Substitutions in a minibinder against a Uma2 family endonuclease

A tryptophan on a β-strand, with aliphatic side chains around it and a lysine two positions along, marks the binding site on this Uma2 family endonuclease from the Terrabacteria group. The binder is a 64-residue miniprotein. Structures and outcomes alike are computed rather than measured, with each substitution judged by how the modelled interface is rated.

Target sequence: MIRLGILSDDDPVELLDGWLVYKMPKNPPHRATTKLTRNALEAVIPEGWYVDTQEPITLADSEPEPDVVVVRGNTRDYLERHPGASDIALIIEVADSTLERECPGDTLRERTSKQRLYARAGIPIYWIKLLCI

Starting binder sequence: LKYFELLAAILKYLLKSDGGATSEEIVKKLRKIVKRFEEDDDDDDDDDDVVLIYTPDGEEVLAV

Backbone model:
Amino acid sequence: MIRLGILSDDDPVELLDGWLVYKMPKNPPHRATTKLTRNALEAVIPEGWYVDTQEPITLADSEPEPDVVVVRGNTRDYLERHPGASDIALIIEVADSTLERECPGDTLRERTSKQRLYARAGIPIYWIKLLCI
Amino acid sequence: LKYFELLAAILKYLLKSDGGATSEEIVKKLRKIVKRFEEDDDDDDDDDDVVLIYTPDGEEVLAV
């Protein structure tokens, strides 16, 4: 499957709605905001939940890697599978562009595709933290 | 600052309800929490932080 010479396990892609899509680059403001968000959630999260960053989750036709996710249980519960939608209380994506709502060359439908993906999966809250420049 | 306090309040609600709330109840509570934070603090109106929250039924709730 991944032996076409075009993609490898190290390529920065994620599976979205059955498509392999290149992940957006992560610049210093994005990385800092992701870490600060993780730290803030970890400070208030009760036992029985944990916070993860930039790790895959498994949905029907997708394995996105959300910037921050709140997951039921602990890391060792997911040694043989990624968390699924029923395991997730909250997804936060950090948008490091002020134009996240208006991607160049995109239609309105394309700009909302991740929102629809998470909503279809039944994820309770999808949060976008926009970085101002 | 306010972003993290808002985030903590929303997380506490979500985990306290533990999946017992309907989508409508979640949306109603989220709007209440967001409104409270906006009403309690208007002194940082030039903050660079903007937040969009999408609910299970696809409503957009907040830009802070």

In the starting model, the first helix of the binder lies across target Trp127 and the neighbouring hydrophobic surface, while its first strand pairs with target residues Tyr126 to Leu130. This sequence is the initial baseline. Each design is built on the current baseline and replaces it only by scoring above it.

Design 1 is L15F/D49Q. Binder Leu15, in the first helix, rests on target Pro46 and Trp49, and loop residue Asp49 forms a salt bridge with target Lys129. Predicted affinity is lower. No reliable pose emerges, so the lost charge pair and the bulkier ring are both only possible causes.

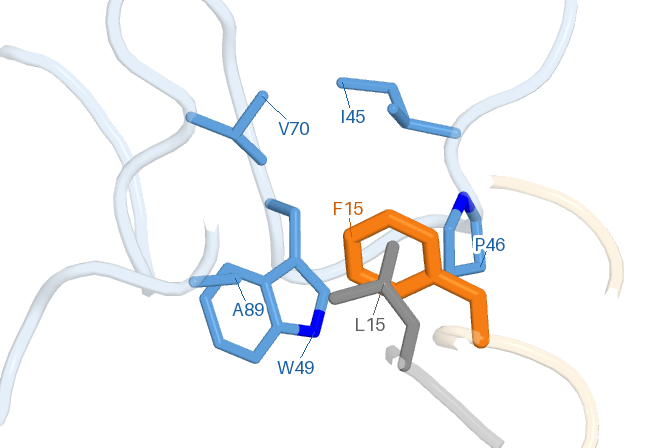
L15F near target Pro46, Trp49 and Val70, with the old side chain in gray, the new one in orange and target residues in blue. These views use one predicted model apiece and draw its polar contacts as dashes; the text counts only contacts that most of the models share.

Design 2, Y3M/L7I, alters the first helix. Tyr3 hydrogen-bonds to target Thr37 and touches Trp127 and Lys129, while binder Leu7 sits among target Leu41, Ile92 and Trp127. The pair is predicted to be deleterious. The binder cannot be placed with confidence; removing the hydroxyl or putting a β-branched residue in the helix could be responsible.

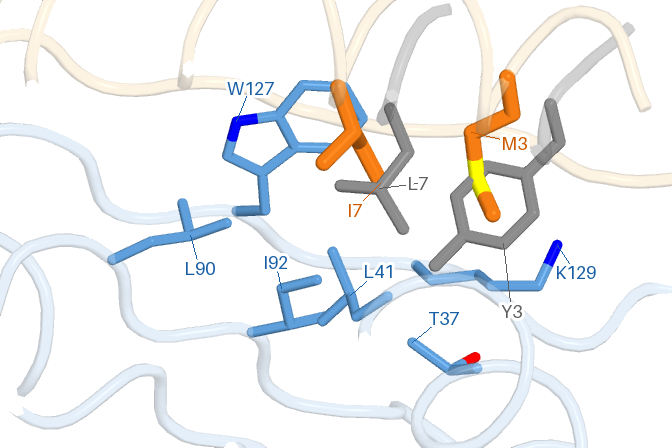
Y3M and L7I with target Thr37, Leu41, Ile92, Trp127 and Lys129.

Design 3 makes A8L/L14V in the same helix, where Ala8 meets target Val44 and Leu14 meets target Leu90 and Ile125. It scores below the baseline. Its binding mode is uncertain, leaving crowding at position 8 and shorter reach at position 14 as conjectures.

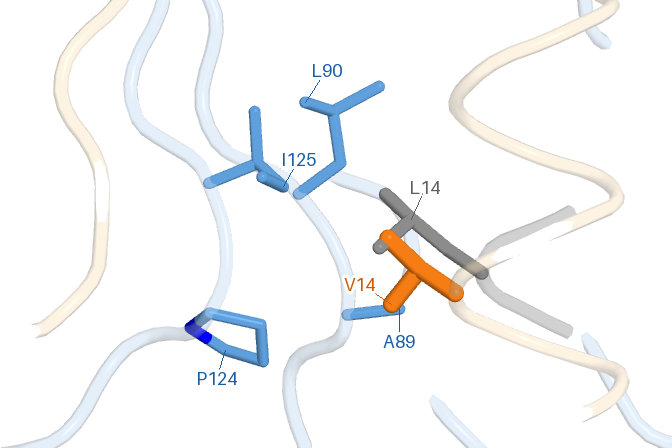
L14V beside target Ala89, Leu90 and Ile125.

Design 4 is I53L/E60D. Ile53, in the first strand, lies against target Ile125 and Trp127, and Glu60, in the second, has no lasting contact with the target. Predicted affinity is lower, with no dependable pose. Position 53 is the likelier cause, since it faces the target and leucine favors strands less than isoleucine does.

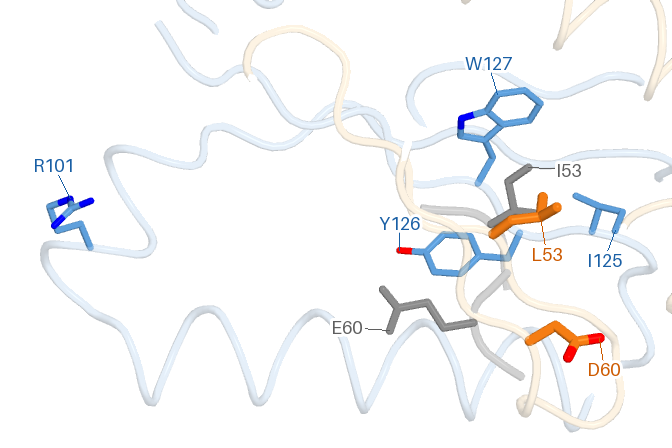
I53L and E60D with target Arg101, Ile125 and Trp127.

Design 5 introduces L52M/P56V. Strand residue Leu52 shares a backbone hydrogen bond with target Ile128 and touches Leu130, and Pro56, in the following binder loop, rests on target Pro124. The design scores below the baseline. The model is too uncertain for contacts to explain why.

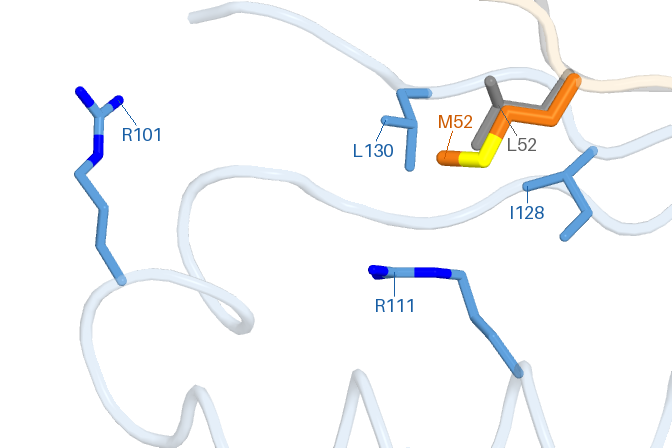
L52M near target Arg111, Ile128 and Leu130.

Design 6 is I10V/D48G. Helix residue Ile10 contacts target Trp127, and loop residue Asp48 contacts target Cys132. Predicted affinity is higher, and both substitutions enter the baseline. Val10 still reaches the tryptophan, while Gly48 makes no persistent contact. A smaller side chain may fit the indole better, or glycine may relax the acidic loop, but the two effects cannot be separated.

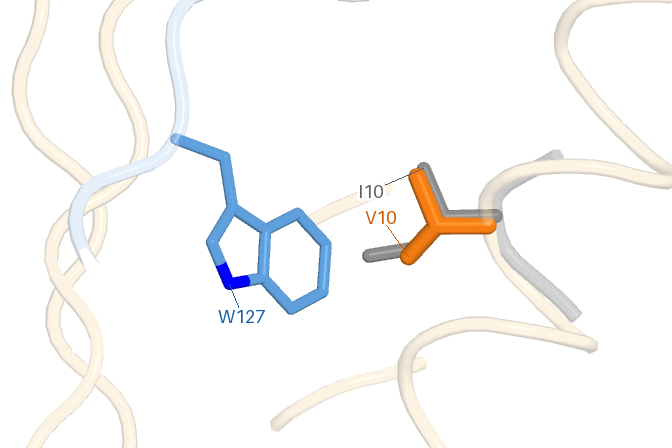
I10V next to target Trp127.

Design 7, F4S, replaces a ring in the first helix that covers target Leu36, Thr37 and Ala40. It is predicted to be neutral, so Phe4 stays. Ser4 only grazes Ala40, and binder Tyr3 now leans on Thr37. Either the ring contributes little or its neighbour compensates.

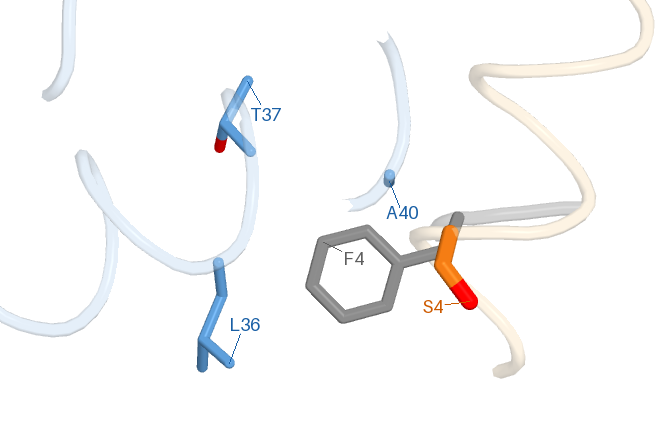
F4S opposite target Leu36, Thr37 and Ala40.

Design 8 applies P56Q to the loop proline that touches target Pro124. It scores above the baseline and is carried forward. Gln56 reaches target Ala119 and Gly122 and forms a backbone hydrogen bond with Pro124. Proline has no amide hydrogen, so replacing it plausibly extends the strand pairing. Valine also offers that hydrogen, but in design 5 its shape or the accompanying L52M may have outweighed any gain.

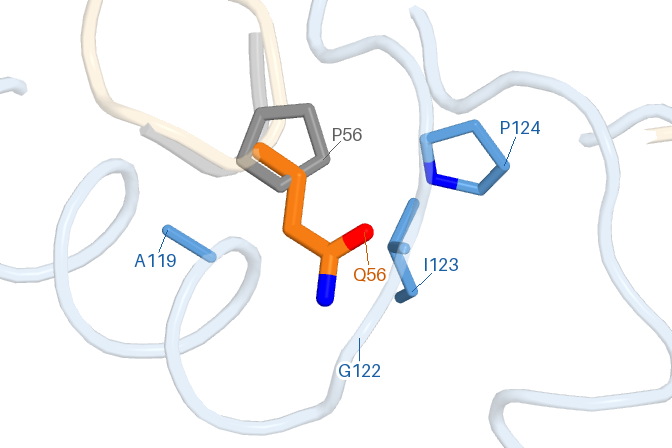
P56Q with target Ala119, Gly122 and Pro124.

Design 9 is L7F/V51L. Helix residue Leu7 is enclosed by target Leu41, Ile92 and Trp127, and binder Val51 meets the same tryptophan from the strand. Predicted affinity is much lower, and no trustworthy pose remains. Phenylalanine may overfill the pocket, or leucine may suit the strand poorly.

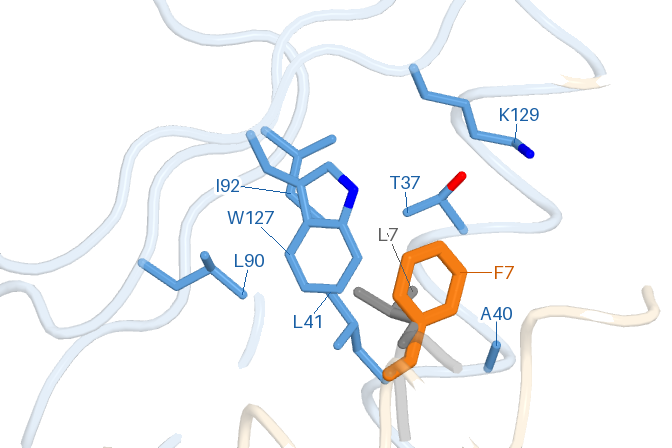
L7F among target Leu41, Ile92 and Trp127.

Design 10 makes L52R/T55V in the first strand. Leu52 is hydrogen-bonded through its backbone to target Ile128, and Thr55 lightly brushes target Gln115, Pro124 and Ile125. The combination is predicted to be deleterious. Arg52 keeps the backbone bond but lies close to target Arg111, which suggests charge repulsion. Val55 loses the faint contact with Gln115 and may also contribute.

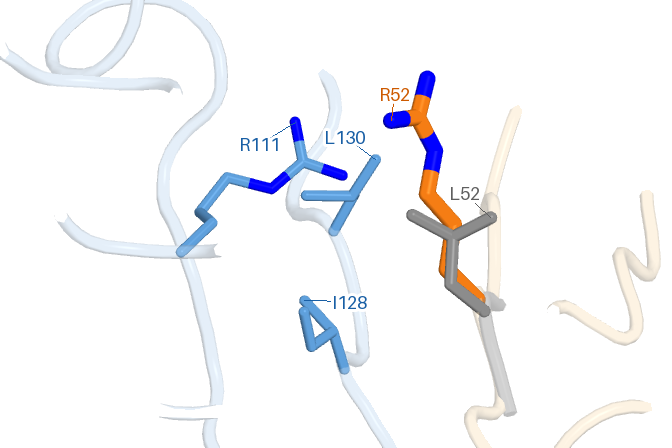
L52R with target Arg111, Ile128 and Leu130.

Design 11 is F4Y/V51I. Phe4 lies over target Leu36, Thr37 and Ala40, and Val51 against target Trp127. The pair is predicted to be beneficial and joins the baseline. Both new residues keep the same partners. Binder Tyr3 moves its hydrogen bond from target Thr37 to Trp127, and binder Asp49 gains one to the backbone of target Cys132. A subtle resettling of the interface may explain the gain, though neither substitution can be credited alone.

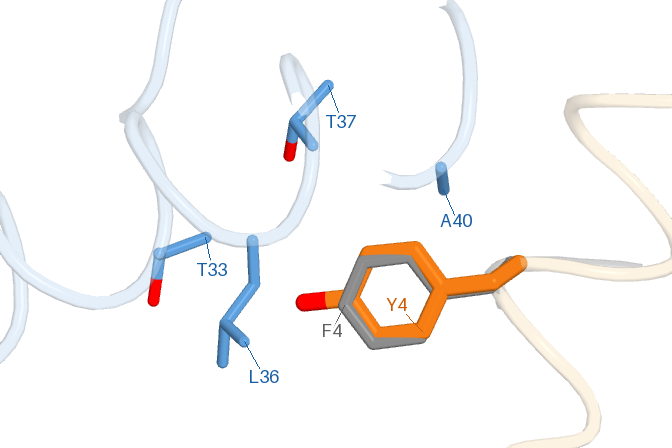
F4Y beside target Thr33, Leu36, Thr37 and Ala40.

Design 12, D18Q, removes the charge from a loop residue that forms a salt bridge with target Arg72. Predicted affinity is essentially unchanged, and Asp18 is retained. Gln18 just skims target Trp49, and binder Leu14 loses contact with target Leu90. The bridge seems to add little, as is common for ion pairs open to solvent.

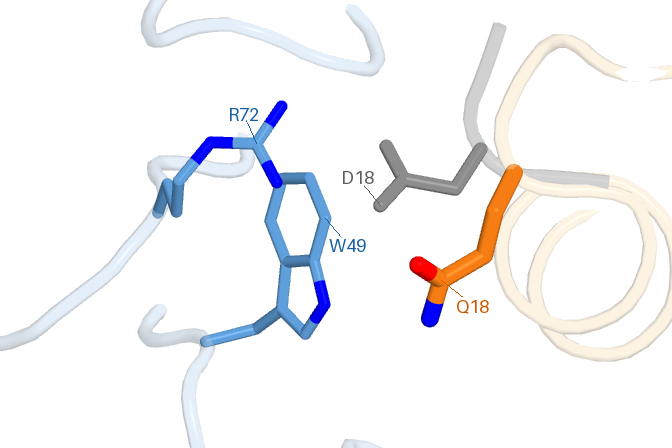
D18Q near target Trp49 and Arg72.

Design 13 is I51T, at the strand position facing target Trp127. It scores above the baseline and replaces it. Thr51 still touches the tryptophan, and binder Val50 no longer packs against target Leu130, so the contacts do not explain the gain. Threonine may keep the β-branching that suits a strand while being smaller and more polar.

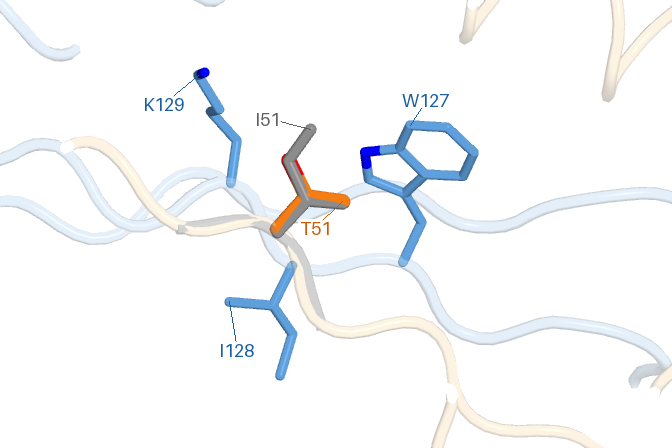
I51T alongside target Trp127, Ile128 and Lys129.

Design 14 combines A21I/L52I. Loop residue Ala21 has no regular target contact, and Leu52 pairs with the backbone of target Ile128. The design scores far below the baseline. Ile21 stays off the target and Ile52 keeps the pairing. Elsewhere, binder Tyr3 returns its hydrogen bond to target Thr37, Asp18 loses a contact with target Trp49, and Leu11 gains one with target Ile45. These modest shifts do not readily account for so large a drop.

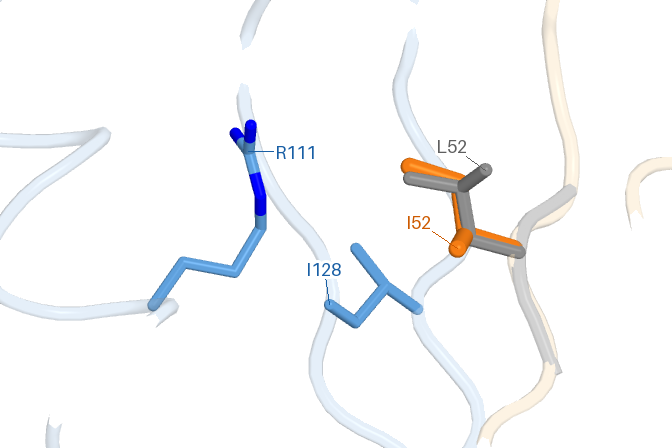
L52I near target Arg111 and Ile128.

Design 15 is L15I/T51M. Leu15 sits on target Pro46 and Trp49, and Thr51 on target Trp127. Predicted affinity is lower. Both positions keep their partners, Met51 adds target Lys129, and binder Ile26 and Val50 pick up target Ile125 and Leu130, respectively. However, binder Asp49 stops packing against Lys129, Asp18 leaves target Trp49, and Tyr3 again bonds to Thr37 instead of Trp127. Methionine may intrude on the lysine, although L15I could also be the cause.

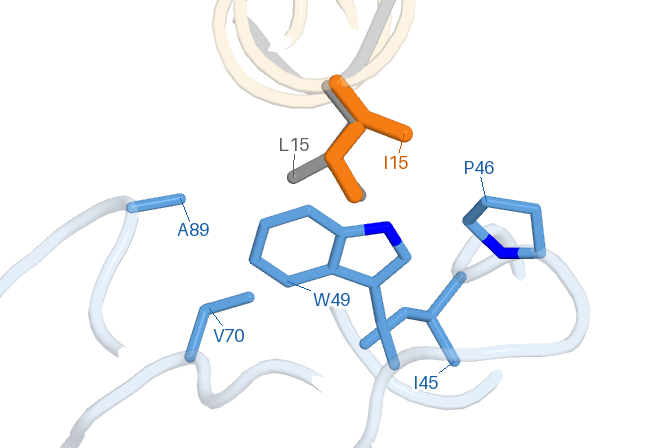
L15I with target Pro46, Trp49 and Val70.

Design 16 is D49V. In the baseline, Asp49 touches target Lys129 and Leu131, forms a salt bridge with the lysine and hydrogen-bonds to the backbone of Cys132. The substitution is predicted to be strongly deleterious. Val49 retains only a glancing contact with Cys132, while binder Leu14 and Asp18 lose their packing against target Leu90 and Trp49. The carboxylate probably anchors this end of the strand, which is consistent with D49Q in design 1.

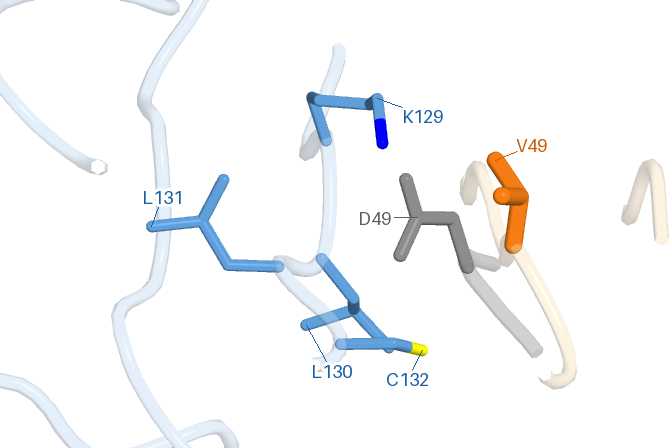
D49V beside target Lys129, Leu131 and Cys132.

Design 17 makes L14V/V50R. Helix residue Leu14 contacts target Leu90 and Ile125, and strand residue Val50 pairs with the backbone of target Leu130. It scores below the baseline. Val14 keeps Ile125 but trades Leu90 for Ala89, Arg50 keeps the backbone bond and lies along Leu130, and the hydrogen bond from binder Tyr3 reverts to target Thr37. L14V also appears in design 3, making the shorter side chain a suspect, though it is never tested alone.

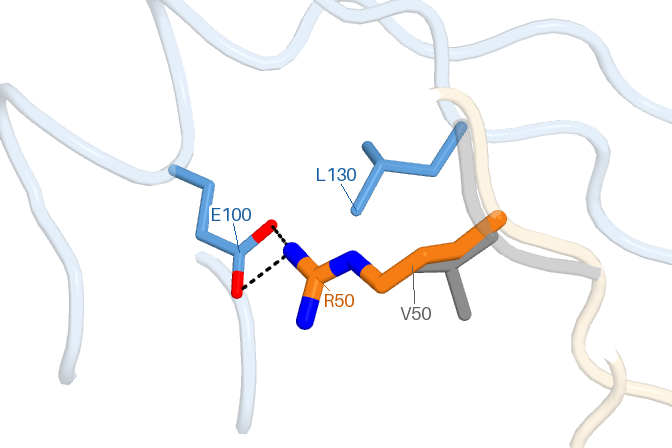
V50R with target Glu100 and Leu130.

The best sequence overall is design 13, which carries F4Y/I10V/D48G/V51T/P56Q. It scores far above the starting binder, and its interface is predicted with confidence.

Final binder sequence: LKYYELLAAVLKYLLKSDGGATSEEIVKKLRKIVKRFEEDDDDDDDDGDVTLIYTQDGEEVLAV

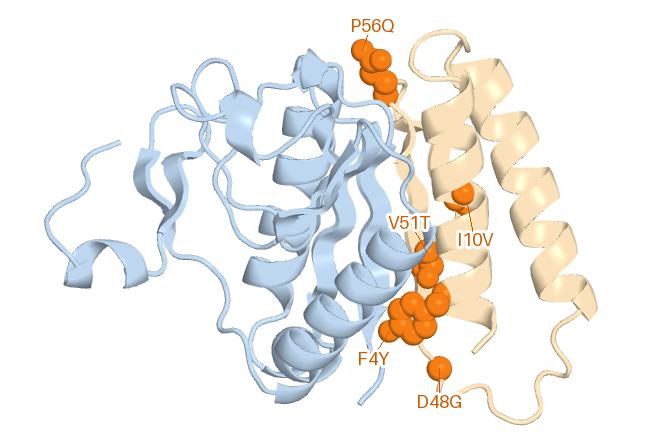
The whole final complex, with the target in pale blue, the binder in pale orange and the side chains that differ from the start as orange spheres.

The predictions favor a binder that surrounds target Trp127 with a helix and a paired strand. The helix supplies Tyr3, which hydrogen-bonds to the tryptophan, and the aliphatic Leu6, Leu7 and Val10, while Leu11, Leu14 and Leu15 cover the adjoining hydrophobic surface. The strand pairs through the backbones of binder Val50, Leu52 and Tyr54 and presents β-branched side chains to the tryptophan, with isoleucine at 53 and preferably threonine at 51. At its ends, single substitutions support an aspartate at 49 for target Lys129 and Cys132, and a glutamine in place of proline at 56 for the backbone of target Pro124. The aromatic ring at binder position 4 and the charge at 18 appear dispensable.

The clearest change to avoid is swapping binder Asp49 for a hydrophobic residue such as valine. On the weaker evidence of paired substitutions, the predictions also disfavor replacing the leucines at 7, 14, 15 and 52, putting leucine or methionine at 51, and bringing a positive charge near target Arg111.